# Side-chain changes in a minibinder against a winged helix-turn-helix protein

The target was a winged helix-turn-helix DNA-binding protein from Halobacteria, or possibly one domain of it.

Target sequence: MSTTAADSVGDDRLTTSEYRERLRELPPSAKLVAKVLESDSPLSQGQLAEESLLPDRTVRYALNRLEDADIVGSRYSFKDARKQVYFLRT

Starting minibinder: SEDERTVRAFARMFSVLEERDVRRFIRRARGADPEELVRLAREAARAVKEEFAGGDGAETTRRLAEAFVRAVLRRPRRRMRLFLRLLERLLQ

Folding the sequences together gives this model.
Amino acid sequence: MSTTAADSVGDDRLTTSEYRERLRELPPSAKLVAKVLESDSPLSQGQLAEESLLPDRTVRYALNRLEDADIVGSRYSFKDARKQVYFLRT
Amino acid sequence: SEDERTVRAFARMFSVLEERDVRRFIRRARGADPEELVRLAREAARAVKEEFAGGDGAETTRRLAEAFVRAVLRRPRRRMRLFLRLLERLLQ
């Protein structure tokens, strides 16, 4: 008897194929932010703006799109509980 | 240097384009003389501006793309060699 039900439960990381598929449909700013996180993660919104050279509002927009697509997660920083940092769910 | 920083930032933007188009660009630039390298830099700048057009960040992208062309104009072989090396790294 197969026990595949456990593998379908939420909170799993994205496969490379799922990541690329979801990212393909997103705007260029979201693709750029994702590319930055691939090489340096986790990062705050301010750090993403510095690394990508995009305006803060553009980074916010990109992060919203990435979070809506379930590509990016966030958590509060241990150093500053009011600050969020972002990471790829890969 | 400021030009190297510009080339690095622009390489990230250019790598957002379709992988086959990025690889084709790399092949066309290999062995190109300085005049052709400048033409290719202008093509790359146009492609990135078009890709980011109409969205948030389009103006910042336009300025960076134009700065990239100027960096290549100052030292075509040196700047394009750096650019191509960065693209190859970003594709992997």

All structures and binding effects described here came from computation rather than measurement.

## F52→N

The first variant put asparagine in place of F52, on helix 3 of the binder, whose ring rested against the target's P28 and L32. With F52→N in place, predicted binding was far weaker than for the starting design, which remained the reference, meaning the best design so far. No reliable bound arrangement emerged. A small polar amide was probably a poor substitute for a ring covering two nonpolar side chains.

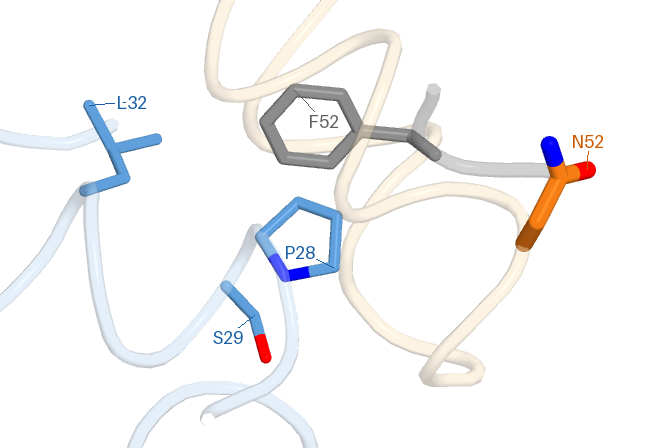
F52→N laid onto the earlier design's pose, with the old side chain in gray, the new one in orange and target residues P28, S29 and L32 in blue. Each close-up shows one of several predicted models, with close polar atoms joined by dashes; the discussion ignores those that don't recur across predictions.

## M13→A

On binder helix 1, M13 lay against the target's L32, and this change shortened it to alanine. Relative to the reference, predicted binding improved. A13 only grazed L32, so added contact did not explain the gain. Alanine favors helices and may also have relieved crowding. This variant became the reference.

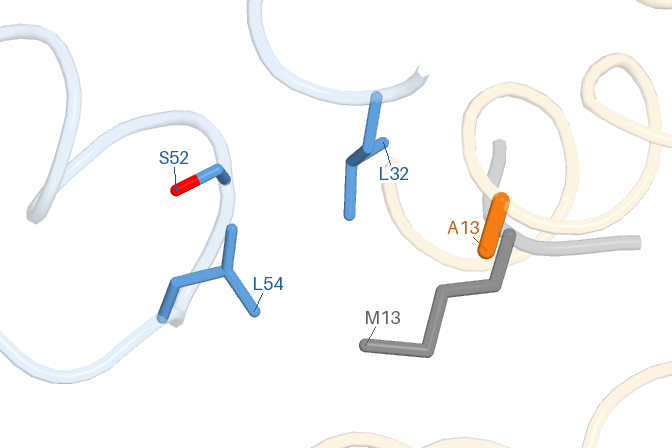
M13→A beside target residues L32, S52 and L54.

## S15→W

The binder's S15, on helix 1, just brushed the target's K35 before being exchanged for tryptophan. For binding to the target, S15→W was predicted to be highly detrimental. The binder could no longer be placed with confidence, perhaps because so large a ring did not fit beside the lysine. Serine stayed.

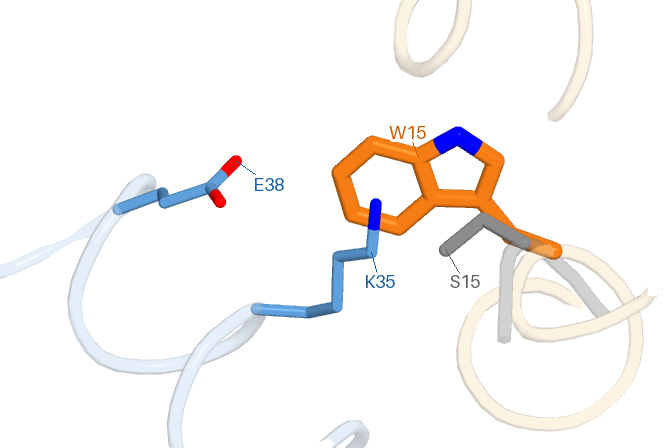
S15→W with target residues K35 and E38.

## F52→L

Leucine replaced the binder's F52, offering the target's P28 and L32 a branched hydrocarbon instead of a ring. The modelled interface came out far worse than that of the reference, with no dependable binding geometry. Being hydrophobic was apparently not enough here, and leucine may have lacked phenylalanine's reach and flat face.

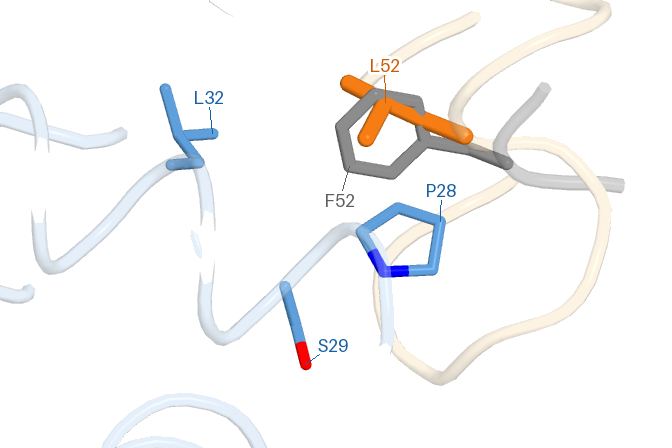
F52→L near target residues P28, S29 and L32.

## G57→Y

G57 sat in the binder loop between helices 3 and 4, lightly touching the target's L54, P55 and T58. With tyrosine in its place, computed binding was weaker than for the reference.

The new ring pressed against the target's S29, L54 and T58, while the binder's neighboring D56 traded its packing against T58 for a hydrogen bond to it. Glycine allows tight turns and close approach, and losing that may have cost more than the new contacts returned.

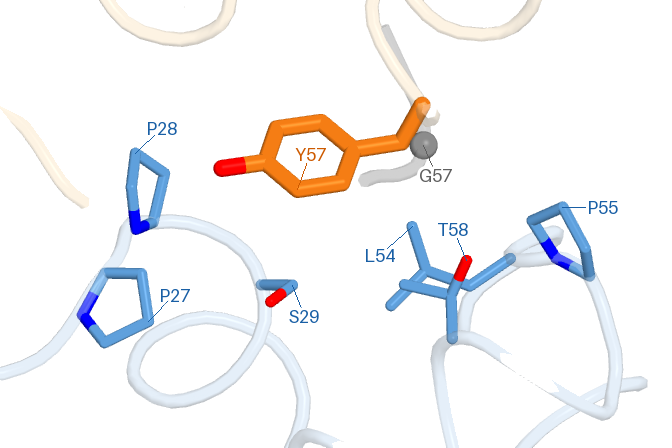
G57→Y among target residues P27, P28, S29, L54, P55 and T58.

## F52→Y

Tyrosine at binder position 52 added a single hydroxyl to the ring that met the target's P28 and L32. Relative to the reference, predicted binding deteriorated sharply, and the complex had no trustworthy structure. The hydroxyl may have run out of room, or been forced away from water without a hydrogen-bond partner.

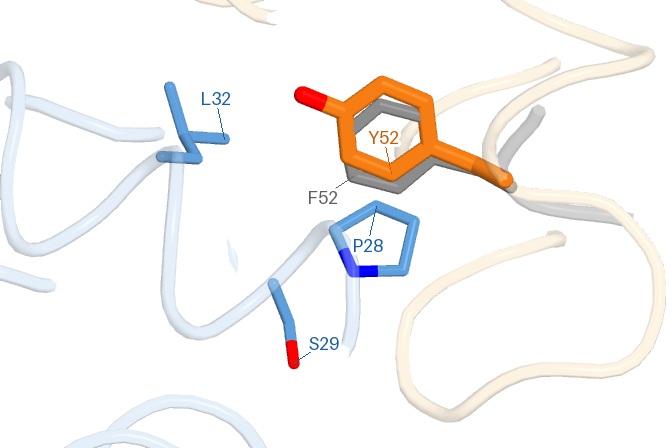
F52→Y with target residues P28, S29 and L32.

## F52→P

This variant swapped the binder's F52, the partner of target P28 and L32, for proline. For modelled binding, the change was severely detrimental, leaving the binder's placement uncertain. Besides removing the ring, proline could have distorted helix 3, since its backbone nitrogen cannot donate a helical hydrogen bond.

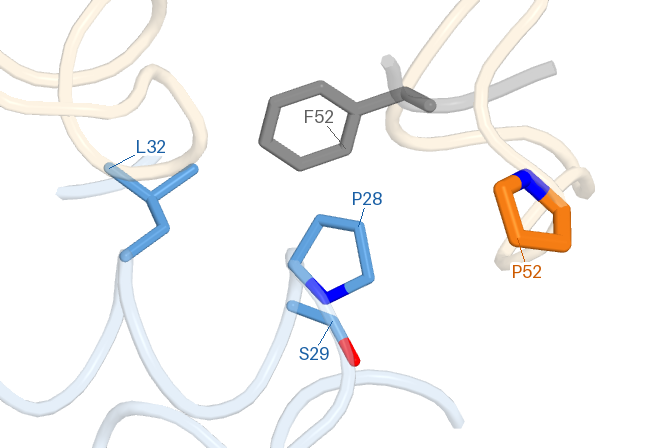
F52→P laid onto the earlier design's pose, with target residues P28, S29 and L32.

## E19→G

E19, on binder helix 2, had no lasting contact with the target and was changed to glycine. The predicted interface was about as good as that of the reference. G19 made no consistent contact either, suggesting that this side chain mattered little to recognition. The change was not carried forward.

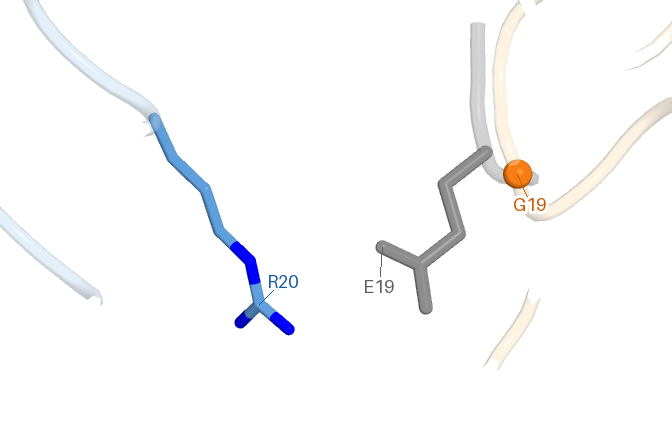
E19→G shown with target residue R20.

## T60→I

On binder helix 4, T60 leaned on the target's P55. Isoleucine kept its branched shape but made it larger and wholly nonpolar. With T60→I in place, binding was predicted to be weaker than for the reference. I60 reached the target's L54 as well as P55, but the extra bulk may have kept the helix from settling against this target loop.

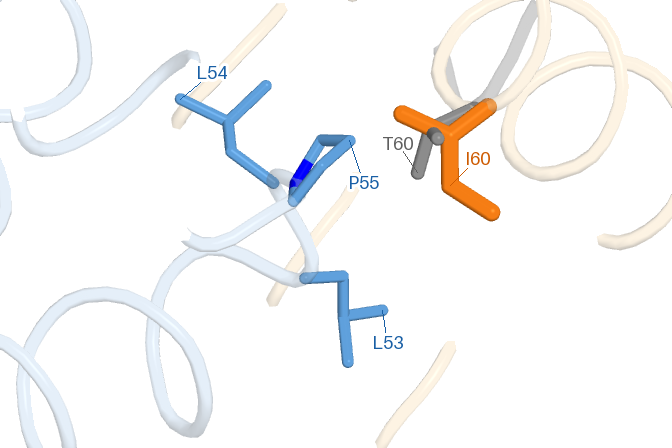
T60→I beside target residues L53, L54 and P55.

## T60→S

The same binder threonine, against target P55, was next changed to serine, keeping the hydroxyl and dropping a methyl group. Relative to the reference, computed binding improved.

S60 still rested on P55, so the contacts offered no clear explanation. Taken with the isoleucine result, this suggested a tight spot suited to a small, unbranched residue. The new reference carried A13 and S60.

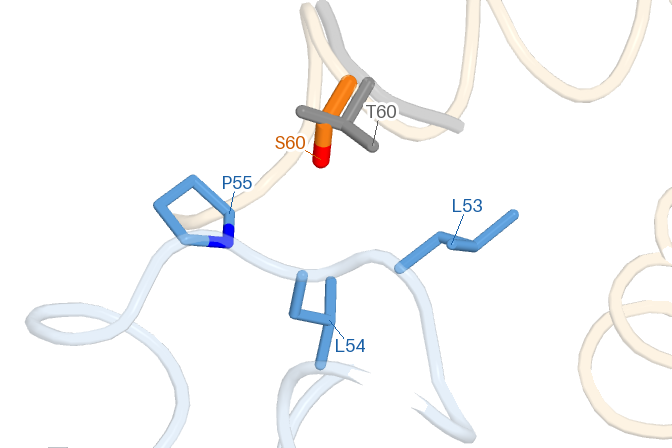
T60→S beside target residues L53, L54 and P55.

## F52→S

Serine was also tried in place of the binder's F52, which covered the target's P28 and L32. For predicted binding, F52→S was strongly detrimental, and no convincing complex formed in the model. Such a short polar side chain probably left the nonpolar patch without a partner.

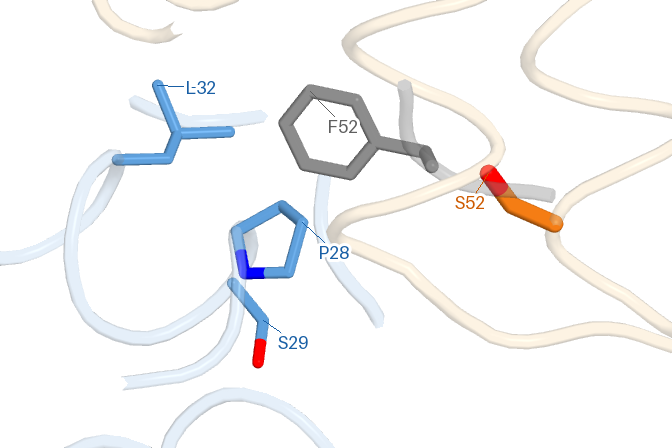
F52→S overlaid on the earlier design's pose, with target residues P28, S29 and L32.

## F52→T

Threonine brought a methyl group and a hydroxyl to binder position 52, where phenylalanine met target P28 and L32. The computed interface was much worse than that of the reference, and the binder's position was unresolved. One methyl group presumably could not stand in for the surface of a ring.

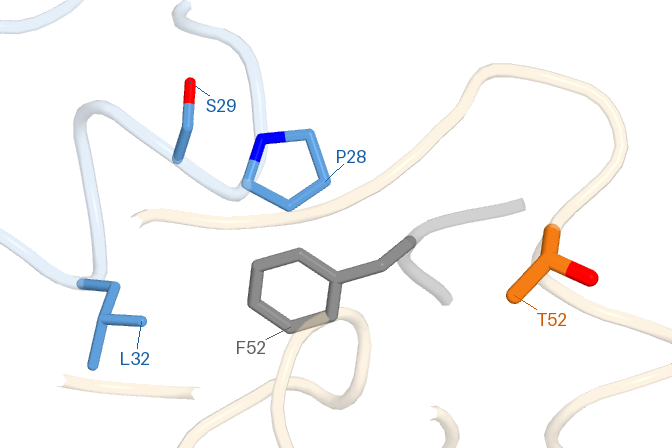
F52→T overlaid on the earlier design's pose, with target residues P28, S29 and L32.

## F52→W

Tryptophan offered the target's P28 and L32 a larger aromatic surface than the binder's F52 did. With F52→W in place, expected binding was far weaker than for the reference, again without a well-defined complex. Smaller, larger and more polar replacements had all fared badly, which pointed to a site closely matched to phenylalanine's shape.

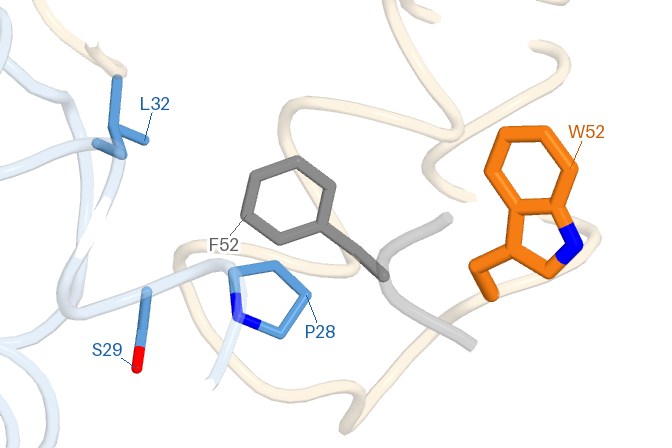
F52→W laid onto the earlier design's pose, near target residues P28, S29 and L32.

## L64→Y

In the reference, L64 on binder helix 4 made only glancing contact with the target's S52 and L53. When it became tyrosine, predicted binding deteriorated. Y64 sat more fully against L53, so the contacts alone did not account for the loss. The longer, more polar side chain may have fitted poorly among the binder's own helices. Leucine was kept.

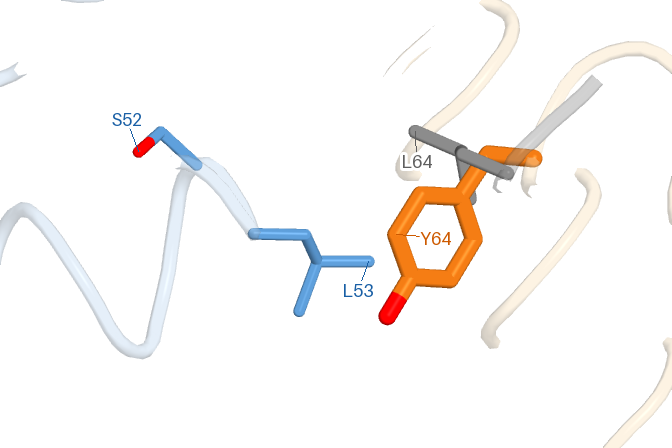
L64→Y with target residues S52 and L53.

## T61→M

The binder's T61, also on helix 4, scarcely reached the target's L54 and was replaced by methionine. For binding to the target, T61→M was predicted to be beneficial.

M61 nestled against both L32, on a target helix, and L54, in the target loop. Its long, flexible, nonpolar side chain probably filled space between the two leucines that threonine could not. M61 joined A13 and S60 in the reference.

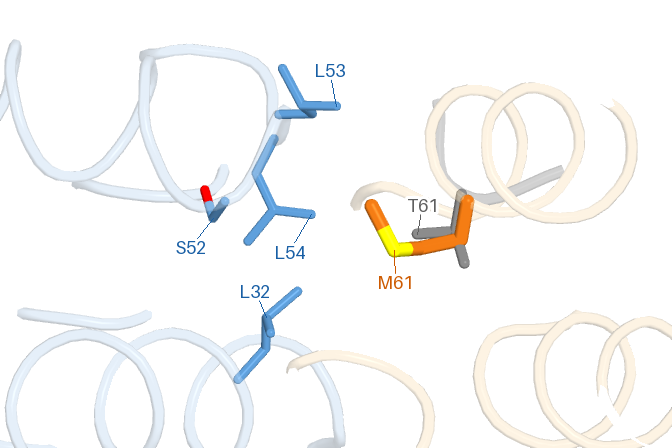
T61→M among target residues L32, S52, L53 and L54.

## G57→W

Tryptophan replaced the binder's loop residue G57, which skimmed the target's L54, P55 and T58. The modelled interface was far worse than that of the reference.

W57 lay against the target's P28, S29 and T58, but binder E51 lost its packing with P28, and binder D56 lost its packing with T58. The bulky ring seemed to make its contacts by displacing its neighbors.

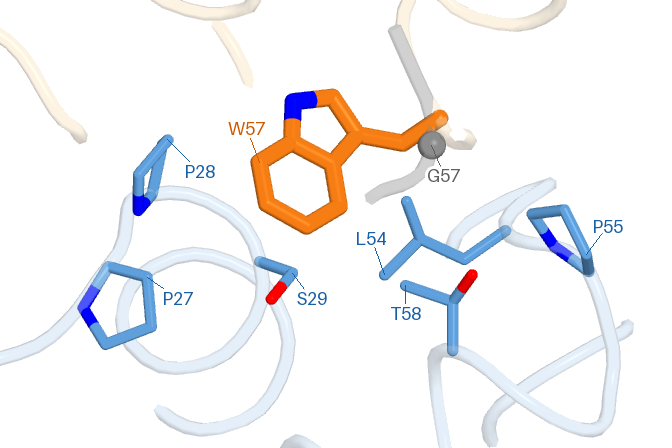
G57→W among target residues P27, P28, S29, L54, P55 and T58.

## G57→M

Methionine put a flexible chain at binder position 57, where glycine lightly met target L54, P55 and T58. With G57→M in place, predicted binding was much weaker than for the reference, and no credible docking emerged. Since both rings and a flexible chain had lost to glycine, the loop probably needed its small size or its backbone freedom.

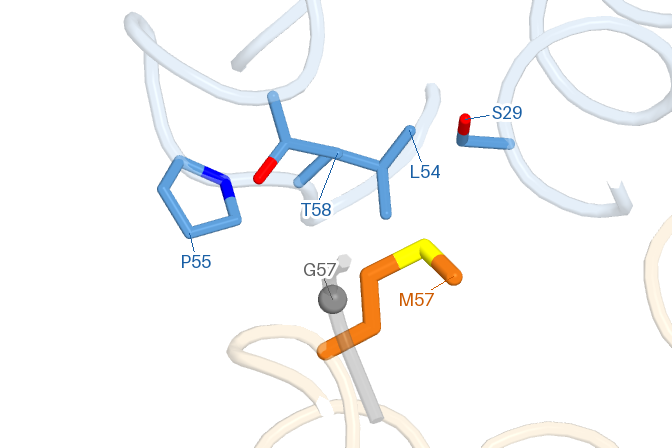
G57→M near target residues S29, L54, P55 and T58.

## R12→F

R12, on binder helix 1, touched the target's V36 and formed both a salt bridge with the target's E51 and a hydrogen bond to that residue's backbone. It was changed to phenylalanine. Relative to the reference, predicted binding improved.

F12 gave up the polar links and settled against the target's K35, V36 and S39. Elsewhere, the packing of binder S60 against target P55, evidently variable between models, reappeared. Exposed salt bridges often contribute little because water competes for the charges, so covering valine and the hydrocarbon stem of lysine may have been worth more. F12 was carried into the reference.

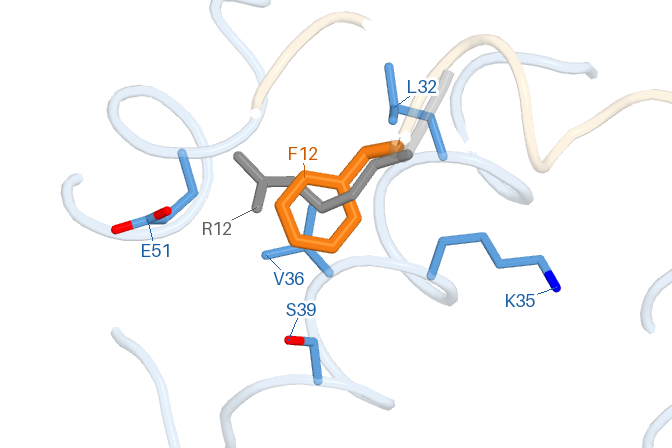
R12→F with target residues L32, K35, V36, S39 and E51.

## F12→Y

Tyrosine added a hydroxyl to the binder's F12, which lay across target K35, V36 and S39. For computed binding, F12→Y was roughly neutral. Y12 kept those contacts and formed a hydrogen bond to S39, which perhaps only repaid the cost of taking the hydroxyl out of water. The reference kept phenylalanine.

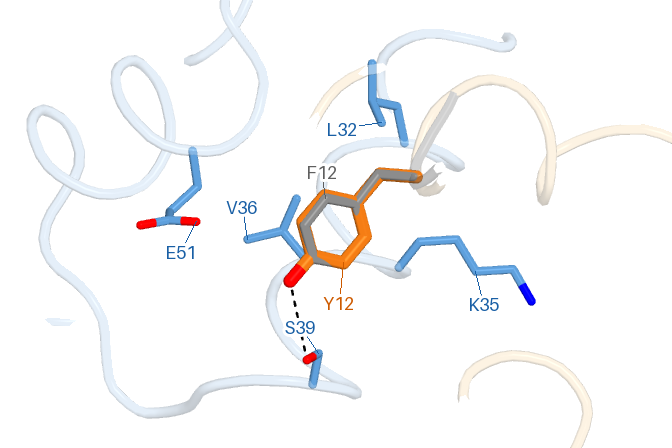
F12→Y with target residues L32, K35, V36, S39 and E51.

## R12→F, M13→A, T60→S and T61→M together

The best design overall carried these four changes. It was predicted to bind far better than the starting design, and its interface was modelled with confidence.

Final sequence: SEDERTVRAFAFAFSVLEERDVRRFIRRARGADPEELVRLAREAARAVKEEFAGGDGAESMRRLAEAFVRAVLRRPRRRMRLFLRLLERLLQ

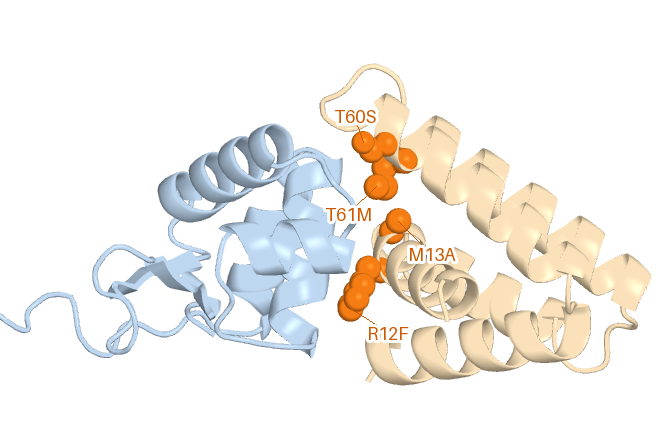
The whole final complex, with the target in pale blue, the binder in pale orange and the side chains that differ from the start as orange spheres.

## What this target wants from a binder

The predictions favored closely fitted nonpolar contact around the target's P28, L32 and L54. Binder F52 covered P28 and L32 and tolerated none of the replacements tried, even leucine, tyrosine or tryptophan. Methionine at binder position 61 spanned L32 and L54. At binder position 12, an aromatic ring against target K35, V36 and S39 was preferred to a salt-bridging arginine, with phenylalanine and tyrosine about equal.

Other binder residues completed the modelled interface, though their preferences went untested: A9 on target L53, V16 on target P28, K31 and L32, E51 on target P28, and D56 on target T58 and Y61.

Around these contacts, the predictions favored small binder residues: alanine at 13, serine at 15 and 60, and glycine at 57. They argued against bulk at those positions and against tyrosine in place of the binder's L64. Several larger side chains touched more of the target yet weakened predicted binding, so extra contact appeared to help only where there was room for it.